# Leucine-responsive regulatory protein minibinder: change log

The target is the leucine-responsive regulatory protein from Hyphomicrobiales, possibly one domain of it.

Target sequence: MIWGEAPTLTEEMMRNLNSKSRVSAGAEGANLDSFDRAILNVVQENNQLTSSEIGDRVGLSSTACLRRLSRLRQTGIIKADVAIVDPAVGGARVTLIVQVSLEREQASLLEQFKKTMIAQPEVVQCYYVTGAHDFVLIVNVRDMAGYDEFTQEHFFNNPNVRQFSTSVVMREVKFSTRIML

Starting binder, 64 residues: LTVREEDLNPEARKVYRRLKRILDNGEDLPDMGSYDLSDPDARQKHQVVAYRFSKYLAWRRAAQ

Predicted complex (target, then binder):
Amino acid sequence: MIWGEAPTLTEEMMRNLNSKSRVSAGAEGANLDSFDRAILNVVQENNQLTSSEIGDRVGLSSTACLRRLSRLRQTGIIKADVAIVDPAVGGARVTLIVQVSLEREQASLLEQFKKTMIAQPEVVQCYYVTGAHDFVLIVNVRDMAGYDEFTQEHFFNNPNVRQFSTSVVMREVKFSTRIML
Amino acid sequence: LTVREEDLNPEARKVYRRLKRILDNGEDLPDMGSYDLSDPDARQKHQVVAYRFSKYLAWRRAAQ
């Protein structure tokens, strides 16, 4: 569809990705200064530091840090403040990495698949990707019977799913939400 | 981890040896695989593999 002139669009997309350290998407990204970036790096590592502790690390007063943190949260640059829980506390849960290819890729059908995946609590991450597959999912279920039910309802019973492949996570070697700024 | 091979009956010993070989050697590990939904047997094949994988995971968990 959308952009038939691949060289121009592709070059712009690549430049935007490569310039991530200098520019972010949107007006909020363009307004980040070096103190904002330093604060974001610190809170991505430890979100329980006080504004005084953060200020000591980045060279700001406690009040200045608090104001900046409030703005970063209000504008959505800090997307969420959440705890990351060890999945093993839920017992014998299983995490699966799933690659899905659709039969038809019209925009309305892609949006339909996205909406379906967003609604499923078992789908903890869903990425629309380049390459041989259309989506990569991270799925967490209580057991393999639960995964079988998930695939029956959402893959085998979805006429637009052409193929999927599953890798079982045997060990989480690294998980991180940090974005280097 | 708690079960010794010599304490198992013959049928349980067969299962124990197969699972131990999978764990010790890394070969023949269960694989969930890929499923092309144009295959009329894909649904049944996936169910069989998911069931076998569930037994492998249960055994692996007990062996820790």

Every structure and every outcome below is computed: it is a prediction model's opinion of the interface, not a lab measurement.

**Trial 1.** The change is F53→W, in the binder's helix 2. In the starting design, which is the first template, F53 lies against the target's V168. The swap is predicted to be harmless, with no real gain, and the template stays as it is. W53 keeps V168 and also reaches M144 and M170. The larger aromatic ring probably covers more of this greasy patch, but the extra contacts bring no predicted benefit here.

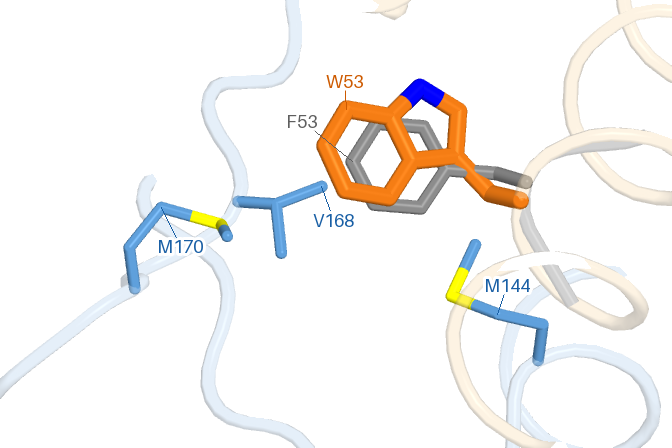
Close-up of F53→W, with the old side chain in gray, the new one in orange and target residues M144, V168 and M170 in blue. Here and below, any dashes link polar atoms that lie close in one sampled model; a bond that most other predictions lack is treated as absent in the text.

**Trial 2.** The change is H46→V, also in helix 2. H46 sits against Y147, T151, F156 and F164 of the target and hydrogen-bonds to D148. Replacing it is predicted to destabilize the complex severely, so H46 is kept. With V46 the model no longer settles on a dependable placement for the binder. Valine is smaller and cannot hydrogen-bond through its side chain, so it likely fills this mixed aromatic and polar site poorly.

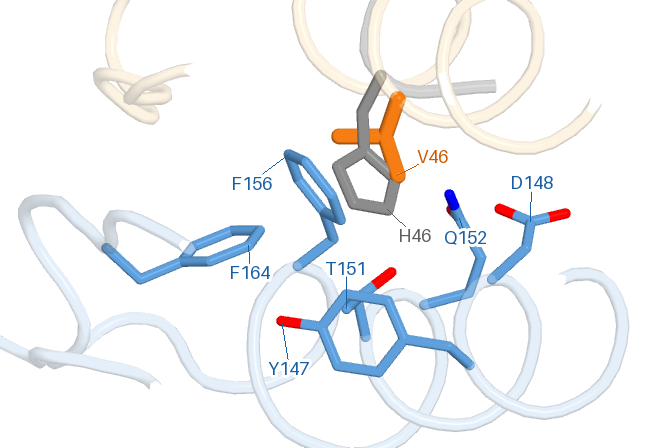
Close-up of H46→V near target residues Y147, D148, T151, Q152, F156 and F164.

**Trial 3.** The change is D41→S, near the start of helix 2. D41 has no steady contact with the target. The change is expected to enhance affinity, and S41 is carried forward in the new template. S41 touches nothing on the target either, but contacts shift elsewhere. The binder's L1 now rests on A145 and D148, and the side chain of R43 hydrogen-bonds to the backbone of F156. H46 loses its bond to D148, and R60 is no longer close to the like-charged R171. Removing a negative charge two positions from R43 may leave that arginine freer to engage the target, though this is only an inference.

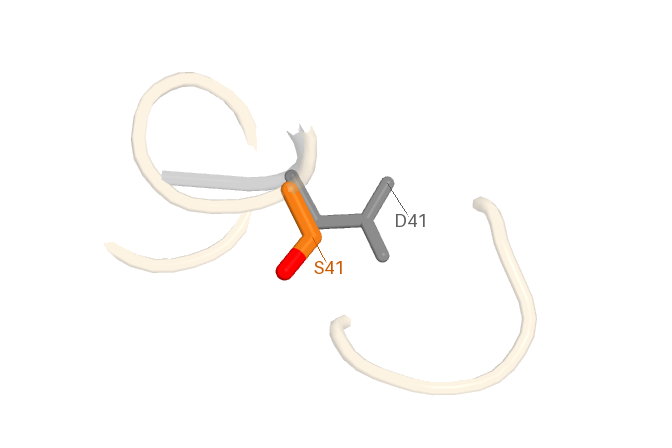
Close-up of D41→S, where no target residue is close enough to be drawn.

**Trial 4.** Two changes are made together in helix 2: F53→M and L57→Q. In the template F53 contacts M144 and V168, while L57 covers V94, M144, V168 and M170. The pair is predicted to be very harmful, and neither change is kept. M53 holds the same two residues as F53, but Q57 has only marginal contact with V94, M144 and V168 and loses M170. A polar glutamine is probably a poor match for this hydrophobic surface, although the trial cannot separate its effect from that of M53.

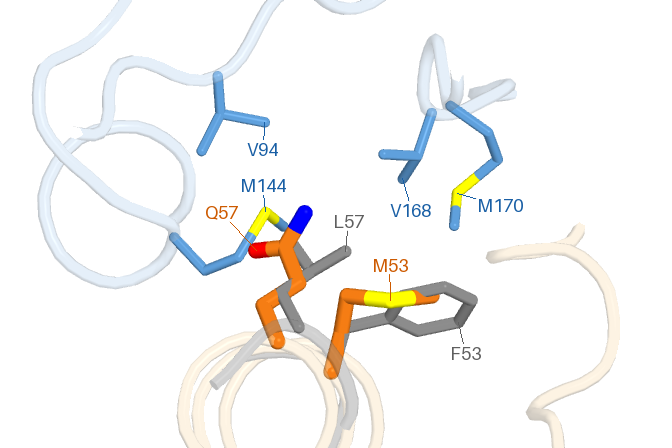
Close-up of L57→Q and F53→M near target residues V94, M144, V168 and M170.

**Trial 5.** F53→W returns, this time on the template carrying S41. F53 again lies against M144 and V168. Here the change is predicted to destabilize the complex, and F53 stays. W53 adds M170, and the side chain of R60 gains a hydrogen bond to that residue's backbone. Against this, L1 loses A145 and D148, and R43 loses its bond to the backbone of F156. The local gain may come at the cost of contacts farther away.

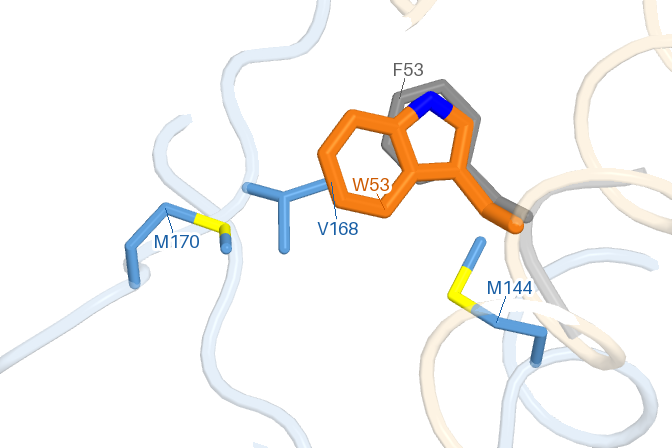
Close-up of F53→W on the S41 template, near target residues M144, V168 and M170.

**Trial 6.** The change is E11→A, in helix 1, where E11 has no steady contact with the target. It is expected to reduce affinity, and E11 remains. A11 makes no contact of its own, but L1 loses D148, R43 loses its bond to the backbone of F156, and L57 loses V168. Any effect must therefore be indirect, and the contacts do not show how it arises.

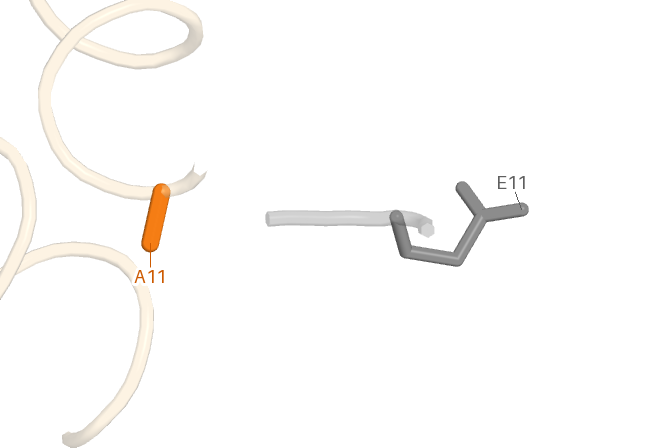
Close-up of E11→A, with the old binder laid onto the new pose and no target residue close enough to be drawn.

**Trial 7.** The change is M32→F, in the loop before strand 1. M32 nestles among M144, Y147, T166 and V168. The replacement is predicted to weaken binding greatly, and M32 is retained. F32 touches the same four residues, so the local contact list does not account for the loss. Elsewhere, L1 comes away from A145 and D148, and R43 loses its bond to the backbone of F156. Phenylalanine is bulkier and less flexible than methionine, and may fit this crowded pocket less easily.

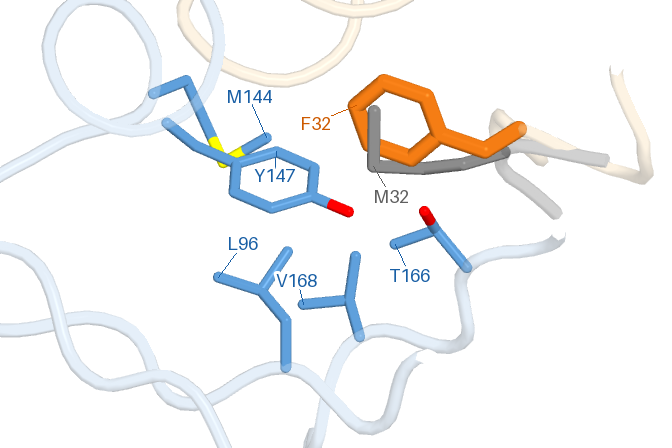
Close-up of M32→F near target residues L96, M144, Y147, T166 and V168.

**Trial 8.** S34→G, in strand 1, is combined with F53→W. S34 rests on S165, and F53 on M144 and V168. Together the changes are predicted to be strongly destabilizing, and the template is unchanged. G34 keeps only a faint contact with F164 and S165, while W53 again adds M170. L1 also loses both of its target contacts. Glycine has no side chain to offer and makes a strand more flexible, which may add to the harm, but S34→G is not tested alone.

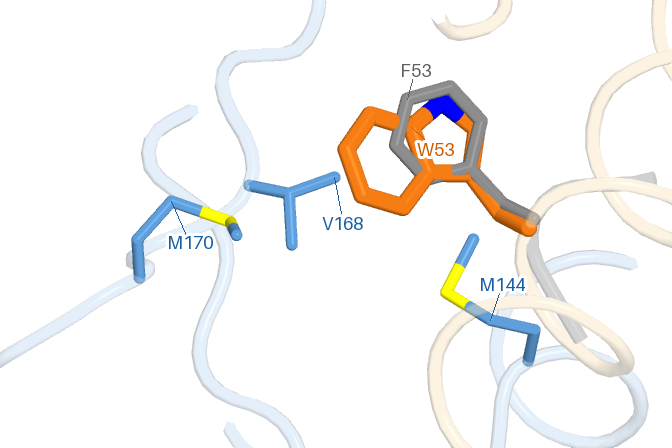
Close-up of F53→W, made alongside S34→G, near target residues M144, V168 and M170.

**Trial 9.** The changes are L1→H, at the binder's first residue, and A50→L, in helix 2. L1 rests on A145 and D148, while A50 only grazes M144 and D148. The pair is expected to reduce affinity, and neither change is adopted. H1 finds no steady partner. L50 gains firm contact with M144, Y147 and D148, but M32 loses Y147, and R43 loses its hydrogen bonds to N157 and to the backbone of F156. One reading is that the larger L50 crowds its neighbors, though the share of each change is unknown.

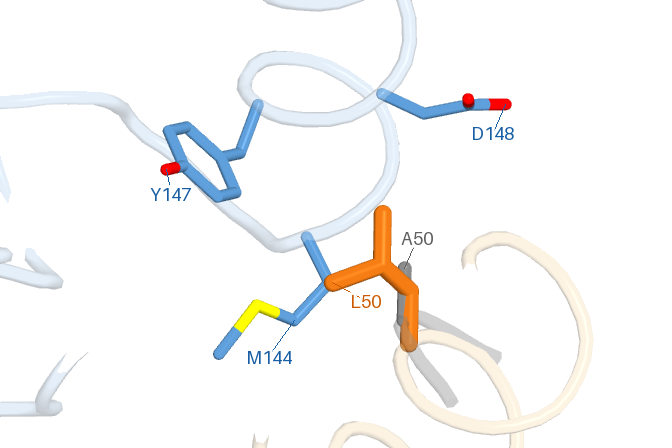
Close-up of A50→L near target residues M144, Y147 and D148.

**Trial 10.** The change is F53→L. F53 sits on M144 and V168 in the template. Leucine here is predicted to be very harmful, so the phenylalanine stays. L53 still meets both residues, but L1 loses D148 and L57 loses V168. Leucine is hydrophobic but smaller than phenylalanine and not aromatic, so it probably fills the space less completely.

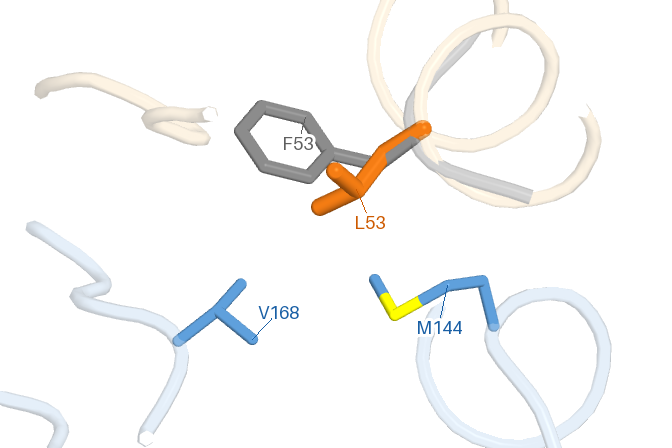
Close-up of F53→L near target residues M144 and V168.

**Trial 11.** The change is A42→P, near the start of helix 2. A42 has only slight contact with F156. The proline is predicted to destabilize the complex drastically, and A42 is kept. The model finds no placement it trusts for the changed binder. Proline is rigid and lacks the backbone hydrogen that helices use for bonding, so it may disturb the helix that carries much of the interface.

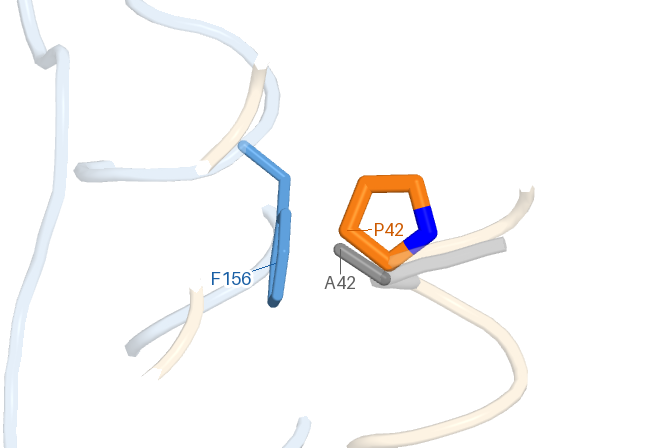
Close-up of A42→P near target residue F156.

**Trial 12.** Two helix 2 changes are paired: S54→I and Y56→L. S54 rests on M144, and Y56 lightly touches M170. The combination is expected to reduce affinity sharply, and both original residues remain. Again no reliable pose emerges. Isoleucine is much bulkier than serine and may not fit against M144, but the loss cannot be assigned to either change.

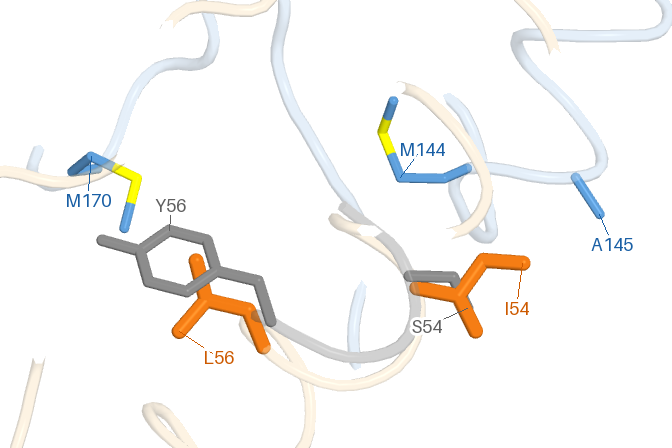
Close-up of S54→I and Y56→L near target residues M144, A145 and M170.

**Trial 13.** F53→W is combined with W59→R, also in helix 2. F53 touches M144 and V168, while W59 has no steady target contact. The pair is predicted to stabilize the complex, and both changes enter the template. W53 again adds M170, R59 touches nothing on the target, and L57 gives up V168 and M170. On this same template F53→W alone is predicted to be harmful, so the result appears to depend on W59→R. That change is never tried alone, and the contacts do not explain its role.

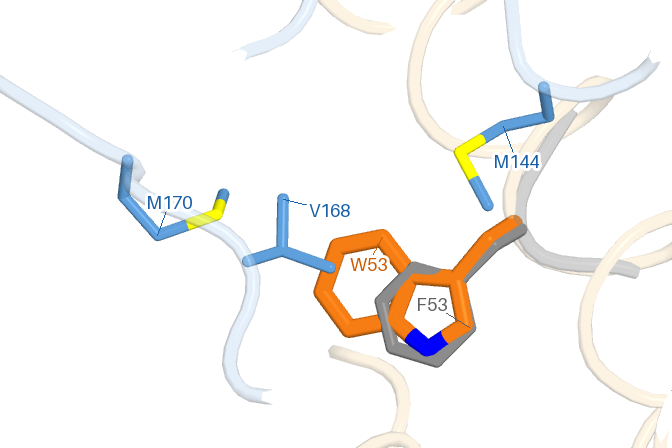
Close-up of F53→W, made alongside W59→R, near target residues M144, V168 and M170.

**Trial 14.** E11→A is tried again, now on the template with W53 and R59. E11 still has no steady target contact. This time the change is predicted to be harmless, and E11 stays. No contact is gained or lost. The penalty predicted in trial 6 therefore depends on the rest of the binder, for reasons the contacts do not reveal.

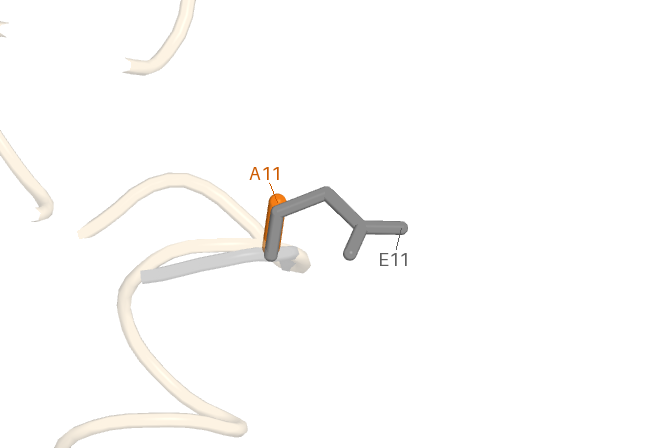
Close-up of E11→A on the W53 and R59 template, with no target residue close enough to be drawn.

**Trial 15.** The change is Y35→K, in strand 1. Y35 lies against F164, and its backbone hydrogen-bonds to the backbone of the same residue. Lysine is predicted to be severely harmful, and Y35 is retained. K35 keeps both the backbone bonding and the contact with F164. What disappears is the aromatic ring, and a charged chain is probably a poorer neighbor for a phenylalanine.

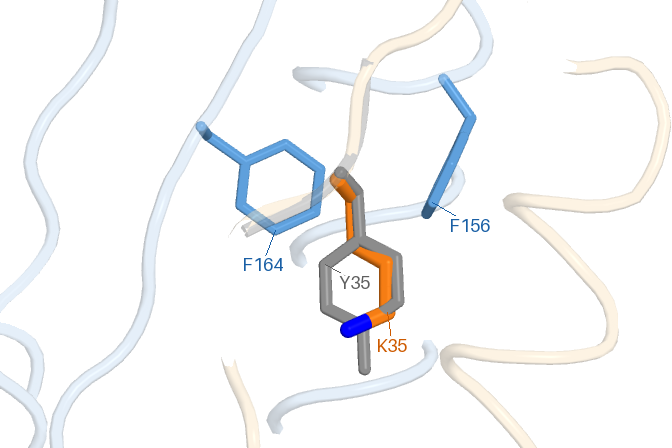
Close-up of Y35→K near target residues F156 and F164.

**Trial 16.** The change is N25→R, at the end of helix 1, where N25 has no steady contact with the target. It is expected to leave affinity about where it was, and N25 stays. R25 does not reach the target either, and no other contact changes, which fits a position outside the interface.

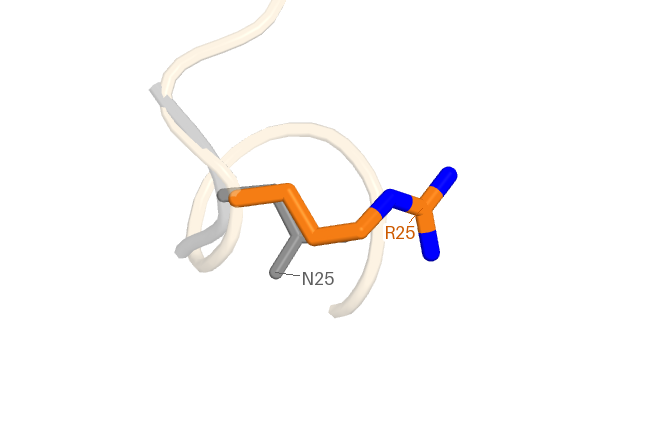
Close-up of N25→R, where no target residue is close enough to be drawn.

**Trial 17.** The change is R52→F, in helix 2 beside W53. R52 makes no steady contact with the target. The swap is predicted to be helpful, and F52 joins the template. F52 has no steady target contact either, and the rest of the interface is unchanged. The benefit may come from within the binder, but the contacts leave it unexplained.

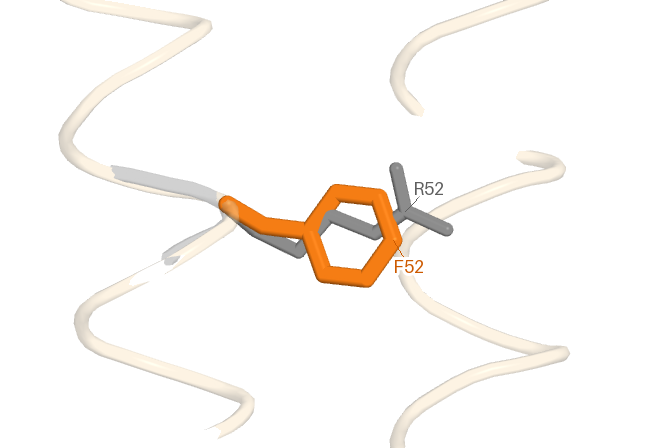
Close-up of R52→F, where no target residue is close enough to be drawn.

**Trial 18.** L1→F is paired with R43→K. L1 rests on A145 and D148. R43 lies along Q152 and F156, and its side chain hydrogen-bonds to Q152, N157 and the backbone of F156. Together the changes are predicted to be neutral, and the template keeps L1 and R43. F1 holds the same two residues as L1. K43 still lies against Q152 and F156 but loses all those hydrogen bonds, while R61 gains one to the backbone of A92. That gain may offset part of the loss, but the two changes cannot be judged separately.

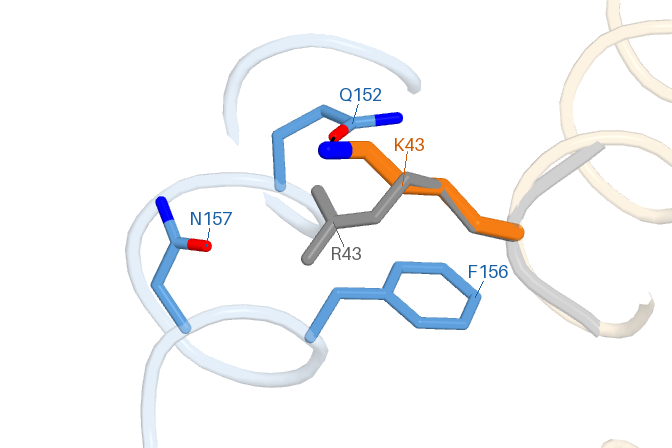
Close-up of R43→K near target residues Q152, F156 and N157.

The best design overall is the template from trial 17, which carries D41→S, R52→F, F53→W and W59→R. It is predicted to bind far more strongly than the starting design.

Final binder: LTVREEDLNPEARKVYRRLKRILDNGEDLPDMGSYDLSDPSARQKHQVVAYFWSKYLARRRAAQ

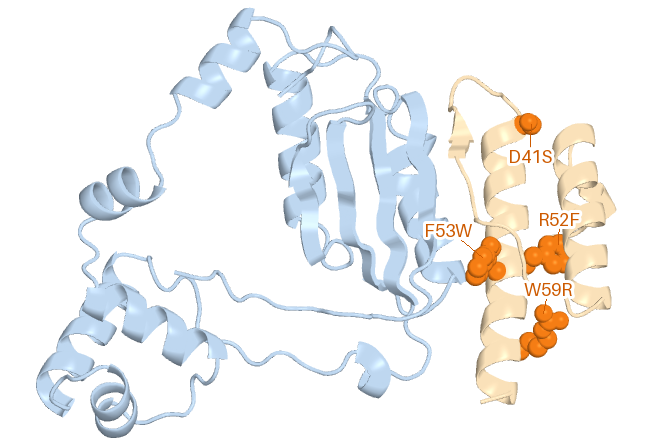
The whole final complex, with the target in pale blue, the binder in pale orange and the side chains that differ from the start as orange spheres.

## What this target wants from a binder

The predictions favor a binder that pairs one strand with the target's F164 and lays helix 2 across a largely hydrophobic surface. In the strand, position 35 wants an aromatic residue, since lysine is predicted to be very harmful even with its backbone bonding intact. Just before it, M32 suits the pocket around M144, Y147, T166 and V168 better than phenylalanine does. G33 and L37 also contact the target, but neither is tested.

In helix 2, H46 looks essential beside Y147, T151, F156 and F164, at least when the alternative is valine. Position 53 favors a large aromatic residue over leucine. Tryptophan there depends on its surroundings: it is predicted to be helpful only alongside W59→R. Position 57 probably needs to stay hydrophobic and position 54 small, though each was changed only together with another residue. At position 43 a positive charge suits the site, and lysine may serve nearly as well as arginine, again with the doubt of a paired trial.

The predictions advise against proline at position 42 and give no support for a larger residue at position 50. They also show that residues without target contacts can matter, as with D41→S and R52→F, so such positions deserve testing even when the contacts offer no explanation.